Substitutions in a minibinder against a hemerythrin-like protein

The target is a hemerythrin-like domain-containing protein from Planctomycetota.

Target sequence: MVKLIEEFKKEHSLIVDTLSKSRKIGVDSREGQDKILSAKDFILAHLKKEDEKLYPLLRKAAKSSQRLKELLGEFDKDMNEITSYILEFFNDYTATTGSELAMELEKFVTILERRILREETFLFAEFEKLHE

Starting binder sequence: RIAELIEAQKRLVAQIGDPGIRRYLEKSIAEVEDEIRKAFDSGDDSAHDLRKPRRRLQIIAEVLREALRRQRQ

The predicted pose of the binder on its target:
């Protein structure tokens, strides 16, 4: 469903933009900290939506497509690693400040951007093929 | 330098057979070009913070290599 893919893309943009604004405002500021916390909520809601509305259909299609099965296998392996980064970042960020927090946030945004681009490039293209 | 990288990426994207993947990566490259233009248009500053567009191009390069690798199998 094309509308669902556009919703995911908007959620991706919101997550990255929110984290980027926290850096621009100042990661130690109250408003910056509020932006980081908001991004956590956006990320968790987004991941739940993908688990409920994206991956079940792709996994069903992968039963008859070795190419899609291999793609999903790589994404599943990456998801465990990314989930660990997400949990660690949000558990630790209140204990980090200043330039260290800004550096950790930049690393986190880079990891998210890489995952997002791969999803939007490969995974969403496969999903669209299912709903032609 | 950065312009040369963009042109090299555009040539690689043209080799992608899947039209959905090709179109999406072309759009991604165009967005980086637009970010660079906006950075210069806002520019009282000459150094111009290009760290974000450069990082984005590096990520695009990684995804391009992944796309071409999958296409070869």
């Amino acid at each position: 469903m094309v509308k669902l893919i556009e919703e995911f893309k908007k959620e991706h943009s919101l997550i990255v933009d929110t984290l980027s604004k926290s850096r621009k405002i100042g990661v130690d500021s109250r408003e910056g900290q509020d932006k980081i916390l908001s991004a956590k909520d956006f990320i968790l809601a987004h991941l739940k939506k993908e688990d409920e509305k994206l991956y079940p259909l792709l996994r069903k299609a992968a039963k008859s497509s070795q190419r899609l099965k291999e793609l999903l296998g790589e994404f599943d392996k990456d998801m465990n690693e990314i989930t660990s980064y997400i949990l660690e970042f949000f558990n630790d960020y209140t204990a980090t400040t200043g330039s260290e927090l800004a550096m950790e946030l930049e690393k986190f945004v880079t990891i998210l951007e890489r995952r997002i681009l791969r999803e939007e490039t490969f995974l969403f293209a496969e999903f669209e093929k299912l709903h032609e | 330098r950065i312009a040369e990288l963009i042109e090299a990426q555009k040539r690689l994207v043209a080799q992608i057979g899947d039209p959905g993947i090709r179109r999406y990566l072309e759009k991604s490259i165009a967005e980086v070009e637009d970010e660079i233009r906006k950075a210069f248009d806002s520019g009282d500053d000459s150094a111009h913070d290009l760290r974000k567009p450069r990082r984005r191009l590096q990520i695009i390069a990684e995804v391009l290599r992944e796309a071409l690798r999958r296409q070869r199998q």

Every structure and binding outcome described here is computed, not measured.

Round 1 applies D18P, E62D and E66D to the starting binder, whose three original residues form salt bridges with target K129, R114 and R118, respectively. The variant is predicted to bind far worse. Both aspartates keep their bridges, but D62 no longer packs against R114 and proline loses K129. Shorter reach and the missing charge may both contribute.

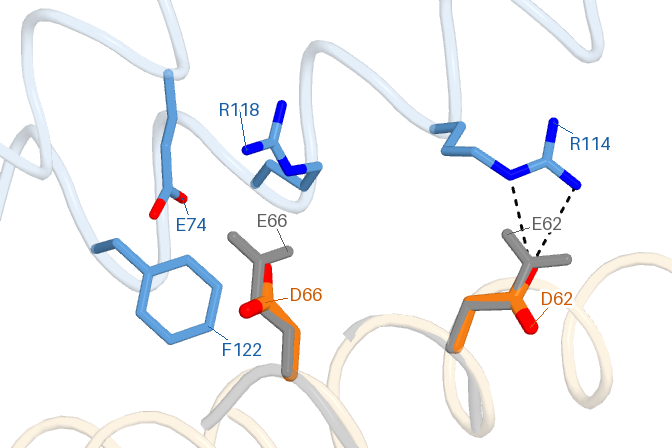
E66D and E62D are shown with old side chains in gray, new ones in orange, and target E74, R114, R118 and F122 in blue. Only one of the repeated predictions is pictured each time, with dashes for its possible hydrogen bonds; the text goes by what most predictions agree on, which may be fewer bonds.

Round 2 makes R55I, I59K and R70Y. In the parent, R55 pairs with target E106, I59 lies against E113, R114 and L117, and R70 pairs with E74. A weaker binder is expected. K59 bridges to target E113 and Y70 hydrogen-bonds to R67 and E126, apparently too little to replace both arginine bridges and the packing on L117.

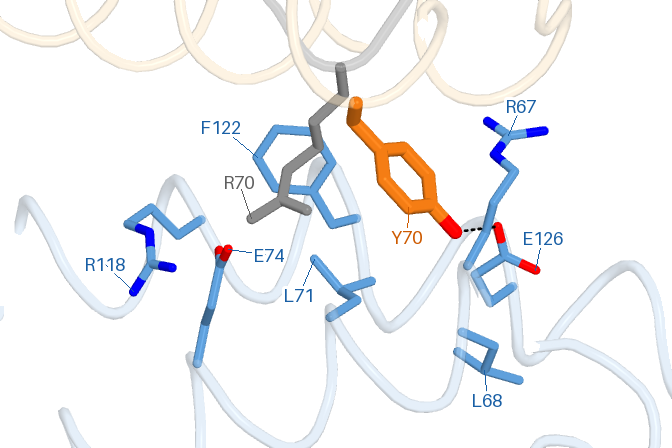
R70Y is shown with target R67, L71, E74, F122 and E126.

Round 3 combines L25G, I60Y and E66M, where L25 rests on target T121, I60 grazes L117 and E66 pairs with R118. By the score, the result is far inferior. No reliable binding geometry emerges, so contacts cannot explain it, although glycine may destabilize the binder's second helix.

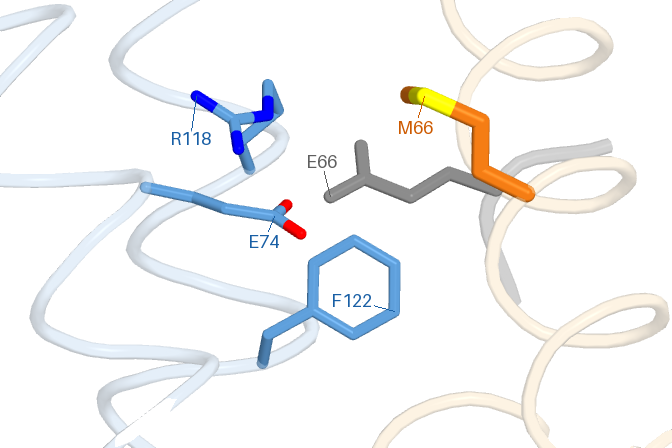
E66M is overlaid on the parent's pose beside target E74, R118 and F122.

Round 4 introduces I59V, E66L and R70I, replacing residues that contact target L117, R118 and E74, respectively. Predicted binding is much worse. Valine retains the contacts of I59, and L66 and I70 still pack against the target, but the bridges to R118 and E74 disappear, as does that from binder D18 to K129. Nonpolar contact seems a poor replacement for charge pairing here.

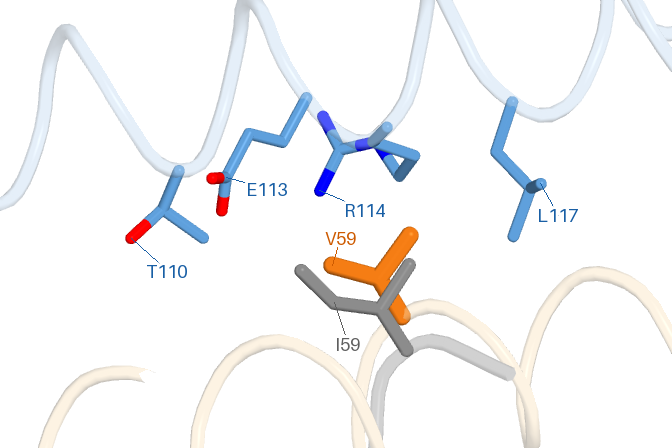
I59V is shown with target E113, R114 and L117.

Round 5 tests I21L, R51K and R55Q. Binder I21 sits against target T121 and F122, R51 has no stable partner, and R55 bridges to E106. This design is expected to be a much weaker binder. L21 keeps only F122, K51 grazes E106, and Q55 reduces the bridge to a hydrogen bond, so both shape and charge may matter.

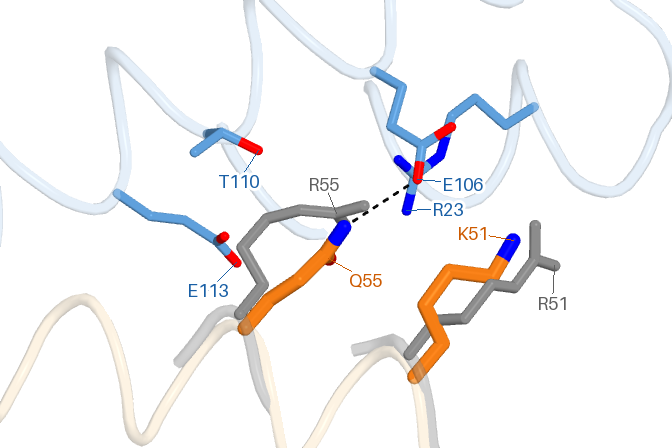
R55Q and R51K appear with target R23, E106, T110 and E113.

In round 6, L25K and V63P replace a leucine touching target T121 and a valine touching L117, T121 and F122. The variant scores far below the parent and cannot be placed confidently on the target. Proline probably disrupts the binder's third helix, while lysine brings charge to a largely nonpolar patch.

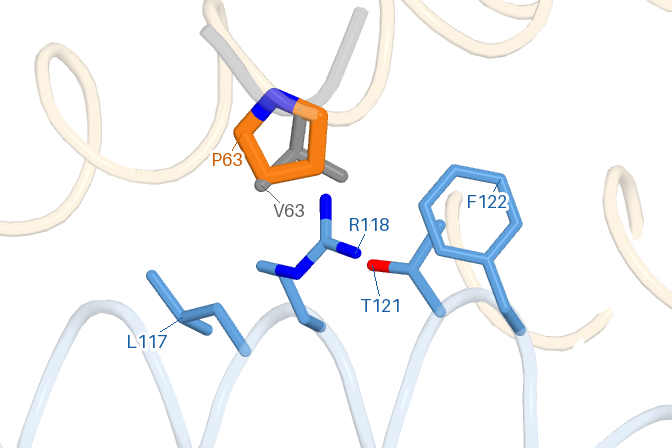
V63P is shown with target L117, T121 and F122.

Round 7 makes D18G, L25T and R69I, at positions contacting target K129, T121 and E74, respectively. Binding is predicted to worsen. The salt bridges at 18 and 69 vanish, and T25 only brushes T121. Binder Y24 trades target L117 and its E120 hydrogen bond for F124 and A125, suggesting that the second helix shifts.

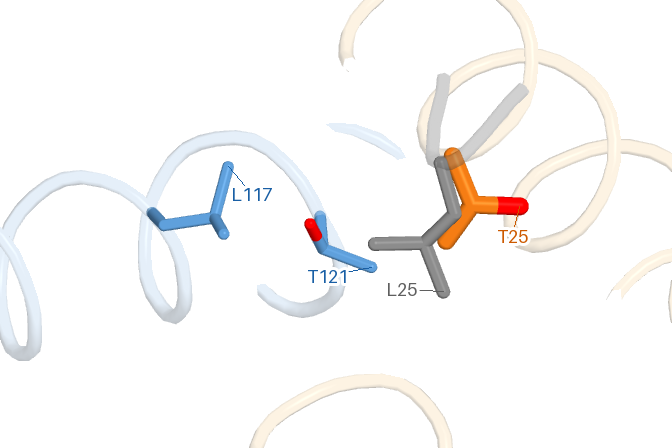
L25T appears beside target L117 and T121.

Round 8 pairs L25I with E66R, where L25 touches target T121 and E66 contacts R118 and F122. A far weaker binder is expected. The modelled complex is too uncertain to supply contacts, though repulsion between the new arginine and target R118 is one possible cause.

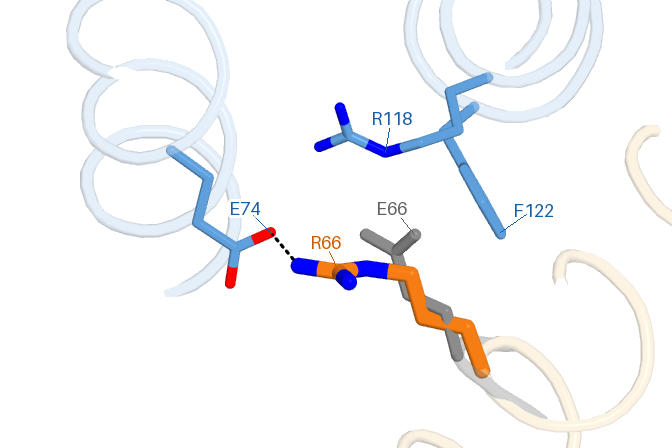
E66R is shown with target E74, R118 and F122.

Round 9 tests Y24F and L25A. Both original residues touch target T121, and Y24 also covers L117 and hydrogen-bonds to E120. The pair is inferior by the score. F24 cannot form that bond and leaves L117 for F124, A125 and E128, while A25 makes no lasting contact. As in round 7, shrinking residue 25 may let the helix slide.

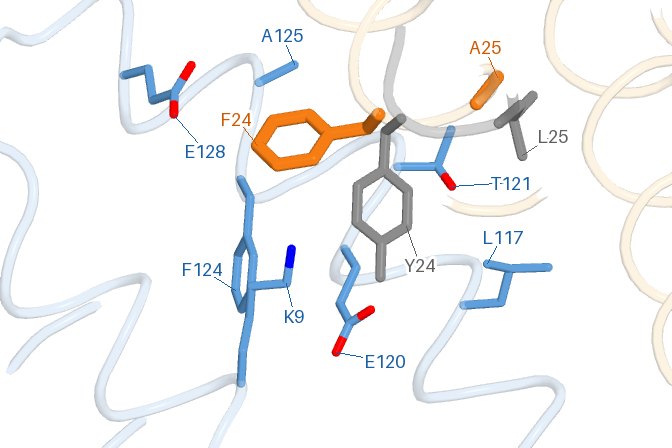
Y24F and L25A appear with target L117, E120, T121, F124, A125 and E128.

Round 10 introduces S28K, R51M and P53V. Binder S28 grazes target L117, and the other two have no consistent target partner. The variant is predicted to bind better and becomes the parent, with all three substitutions carried forward. K28 now lies against target L117, and binder R70 gains contact with F122. The longer lysine may improve packing, and removing proline may steady the third helix, but neither effect is isolated.

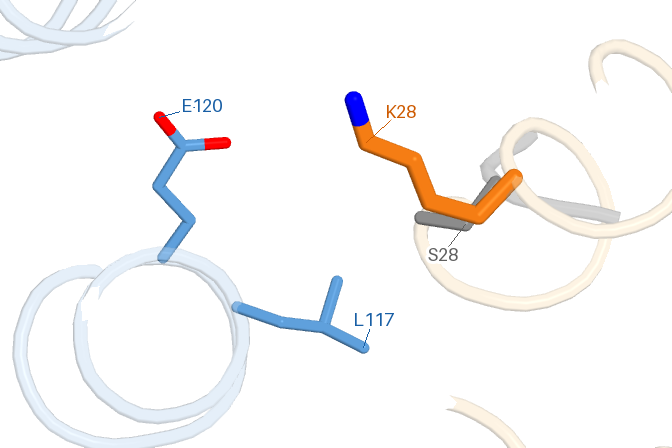
S28K is shown with target L117 and E120.

Round 11 applies Y24L, I59L and E62H to this parent, in which Y24 hydrogen-bonds to target E120, I59 spans E113, R114 and L117, and E62 pairs with R114. Predicted binding falls sharply. The hydrogen bond and salt bridge are gone, L59 touches only R114, and binder R55 loses target E106. Lost polar pairing and a poorer fit of leucine at 59 are both plausible causes.

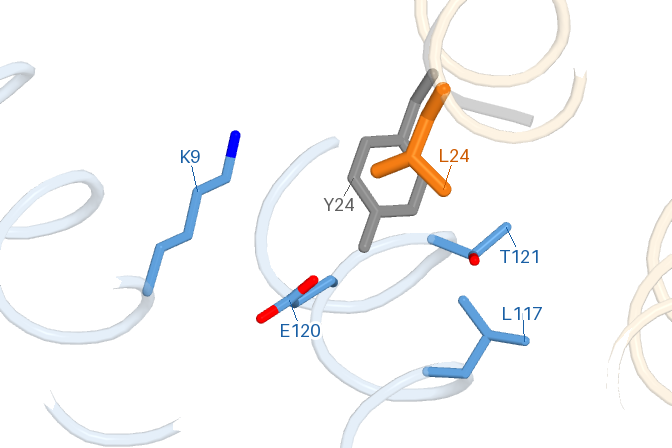
Y24L appears with target L117, E120 and T121.

Round 12 combines D18L, Y24F and R69H, where D18 pairs with target K129, Y24 bonds to E120 and R69 only brushes E74. The design is expected to be much weaker than the parent. No dependable pose is available to explain this, although the new side chains at 18 and 24 cannot make the former polar bonds.

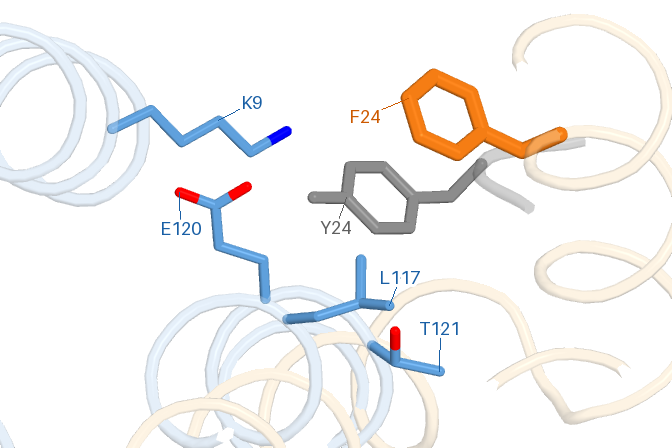
Y24F is overlaid on the parent's pose near target L117, E120 and T121.

Round 13 makes I21N, V63Q and R70L. All three original residues touch target F122, and R70 also bridges to E74. By the score, this variant is far inferior. Each replacement still reaches F122, but the bridge is lost. Burying polar amides against a largely nonpolar surface probably costs more than the retained contact returns.

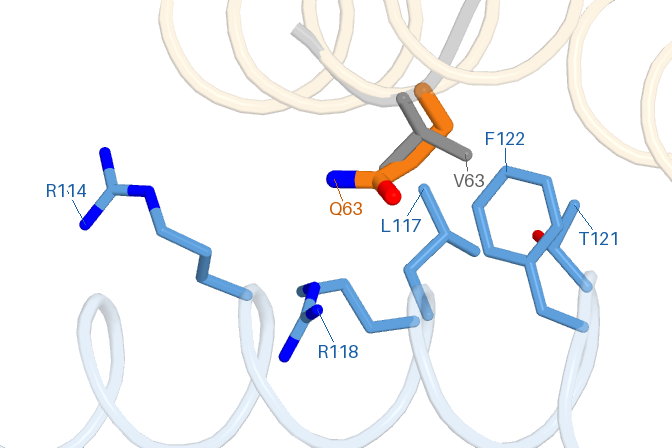
V63Q is shown with target L117, R118, T121 and F122.

In round 14, I21E, K28R and V63K alter residues that together cover target L117, T121 and F122. The variant is predicted to bind far worse, and its position on the target is unresolved. Charges at 21 and 63 are likely to suit this patch poorly, much like the amides.

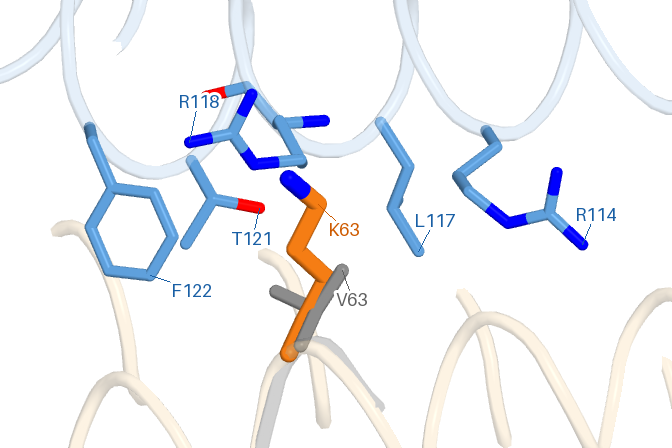
V63K is overlaid on the parent's pose beside target L117, T121 and F122.

Round 15 tests A3D and Y24H. Binder A3 has no stable target contact, whereas Y24 touches target L117, E120 and T121. A stronger binder is expected, and both substitutions pass into the new parent. H24 keeps the E120 hydrogen bond and the T121 contact, binder L25 gains target L117, and binder R56 pairs with E113. A smaller ring that still bonds may let its neighbors settle closer. D3 has no steady partner, but an indirect contribution cannot be excluded.

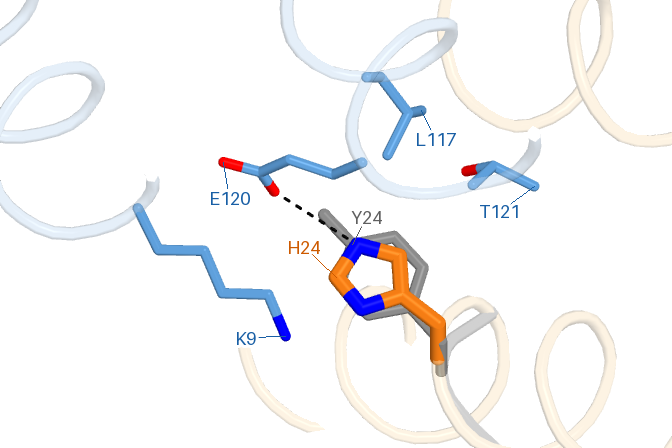
Y24H appears with target L117, E120 and T121.

Round 16 introduces I59M, E62H and V63I, where I59 and V63 share target L117 and E62 bridges to R114. The result scores below the parent. I63 adds contact with target R118, but M59 and binder L25 both lose L117, and H62 has no lasting partner. These losses may outweigh any benefit of extra bulk at 63.

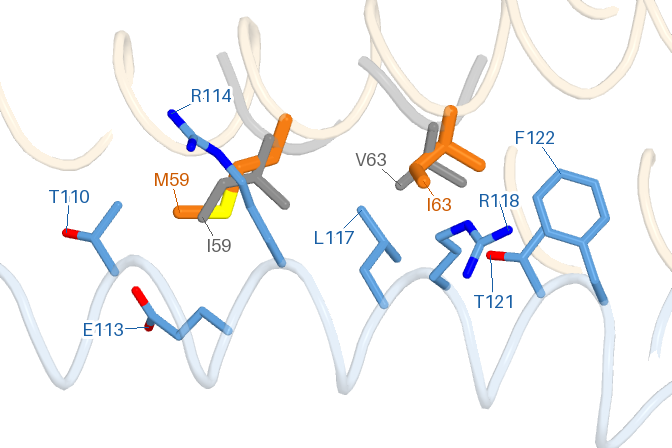
V63I and I59M are shown with target T110, E113, R114, L117, R118 and F122.

Round 17 combines E62D and E66R, replacing glutamates paired with target R114 and R118. The variant is predicted to bind worse. D62 keeps its bridge, while R66 pairs with target E74 but lies close to the positive R118, and binder L25 loses L117. Together with round 8, this suggests that pairing with R118 is the better use of position 66.

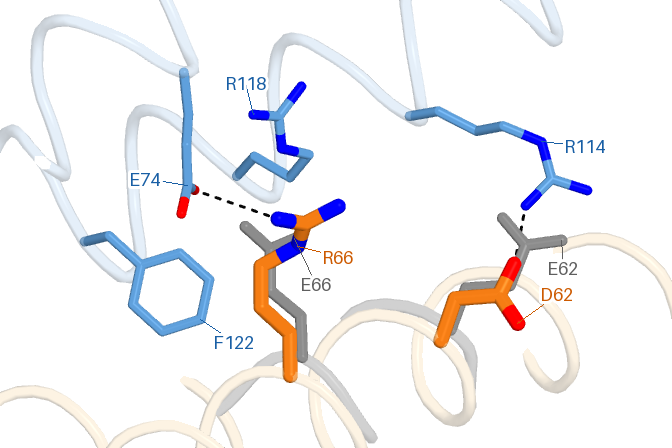
E66R and E62D appear with target E74, R114, R118 and F122.

The best design overall comes from round 15 and carries A3D, Y24H, S28K, R51M and P53V. It is predicted to bind better than the start, and its interface is modelled with confidence.

Final binder sequence: RIDELIEAQKRLVAQIGDPGIRRHLEKKIAEVEDEIRKAFDSGDDSAHDLMKVRRRLQIIAEVLREALRRQRQ

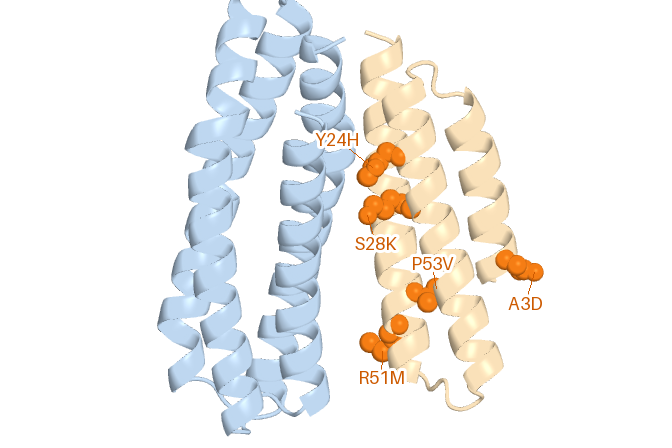
The final complex shows the target in pale blue and the binder in pale orange, with side chains changed from the start as orange spheres.

The predictions favor a binder that covers target L117, T121 and F122 with nonpolar side chains, here I21, L25, I59, V63 and A67. Beside that patch, they favor a hydrogen-bonding ring at 24, with histidine in the best design, and a lysine at 28 that lies along target L117 and pairs with E120. Complementary charges surround this center: binder D18, E62 and E66 meet target K129, R114 and R118, while binder R55, R56 and R70 meet target E106, E113 and E74.

Designs are predicted to fare worse when they put polar or charged residues at 21 or 63, place proline at 63, shrink L25, drop the hydrogen bond at 24, or remove or reverse those paired charges. Because every round changes several residues, these preferences are inferred from combinations of substitutions.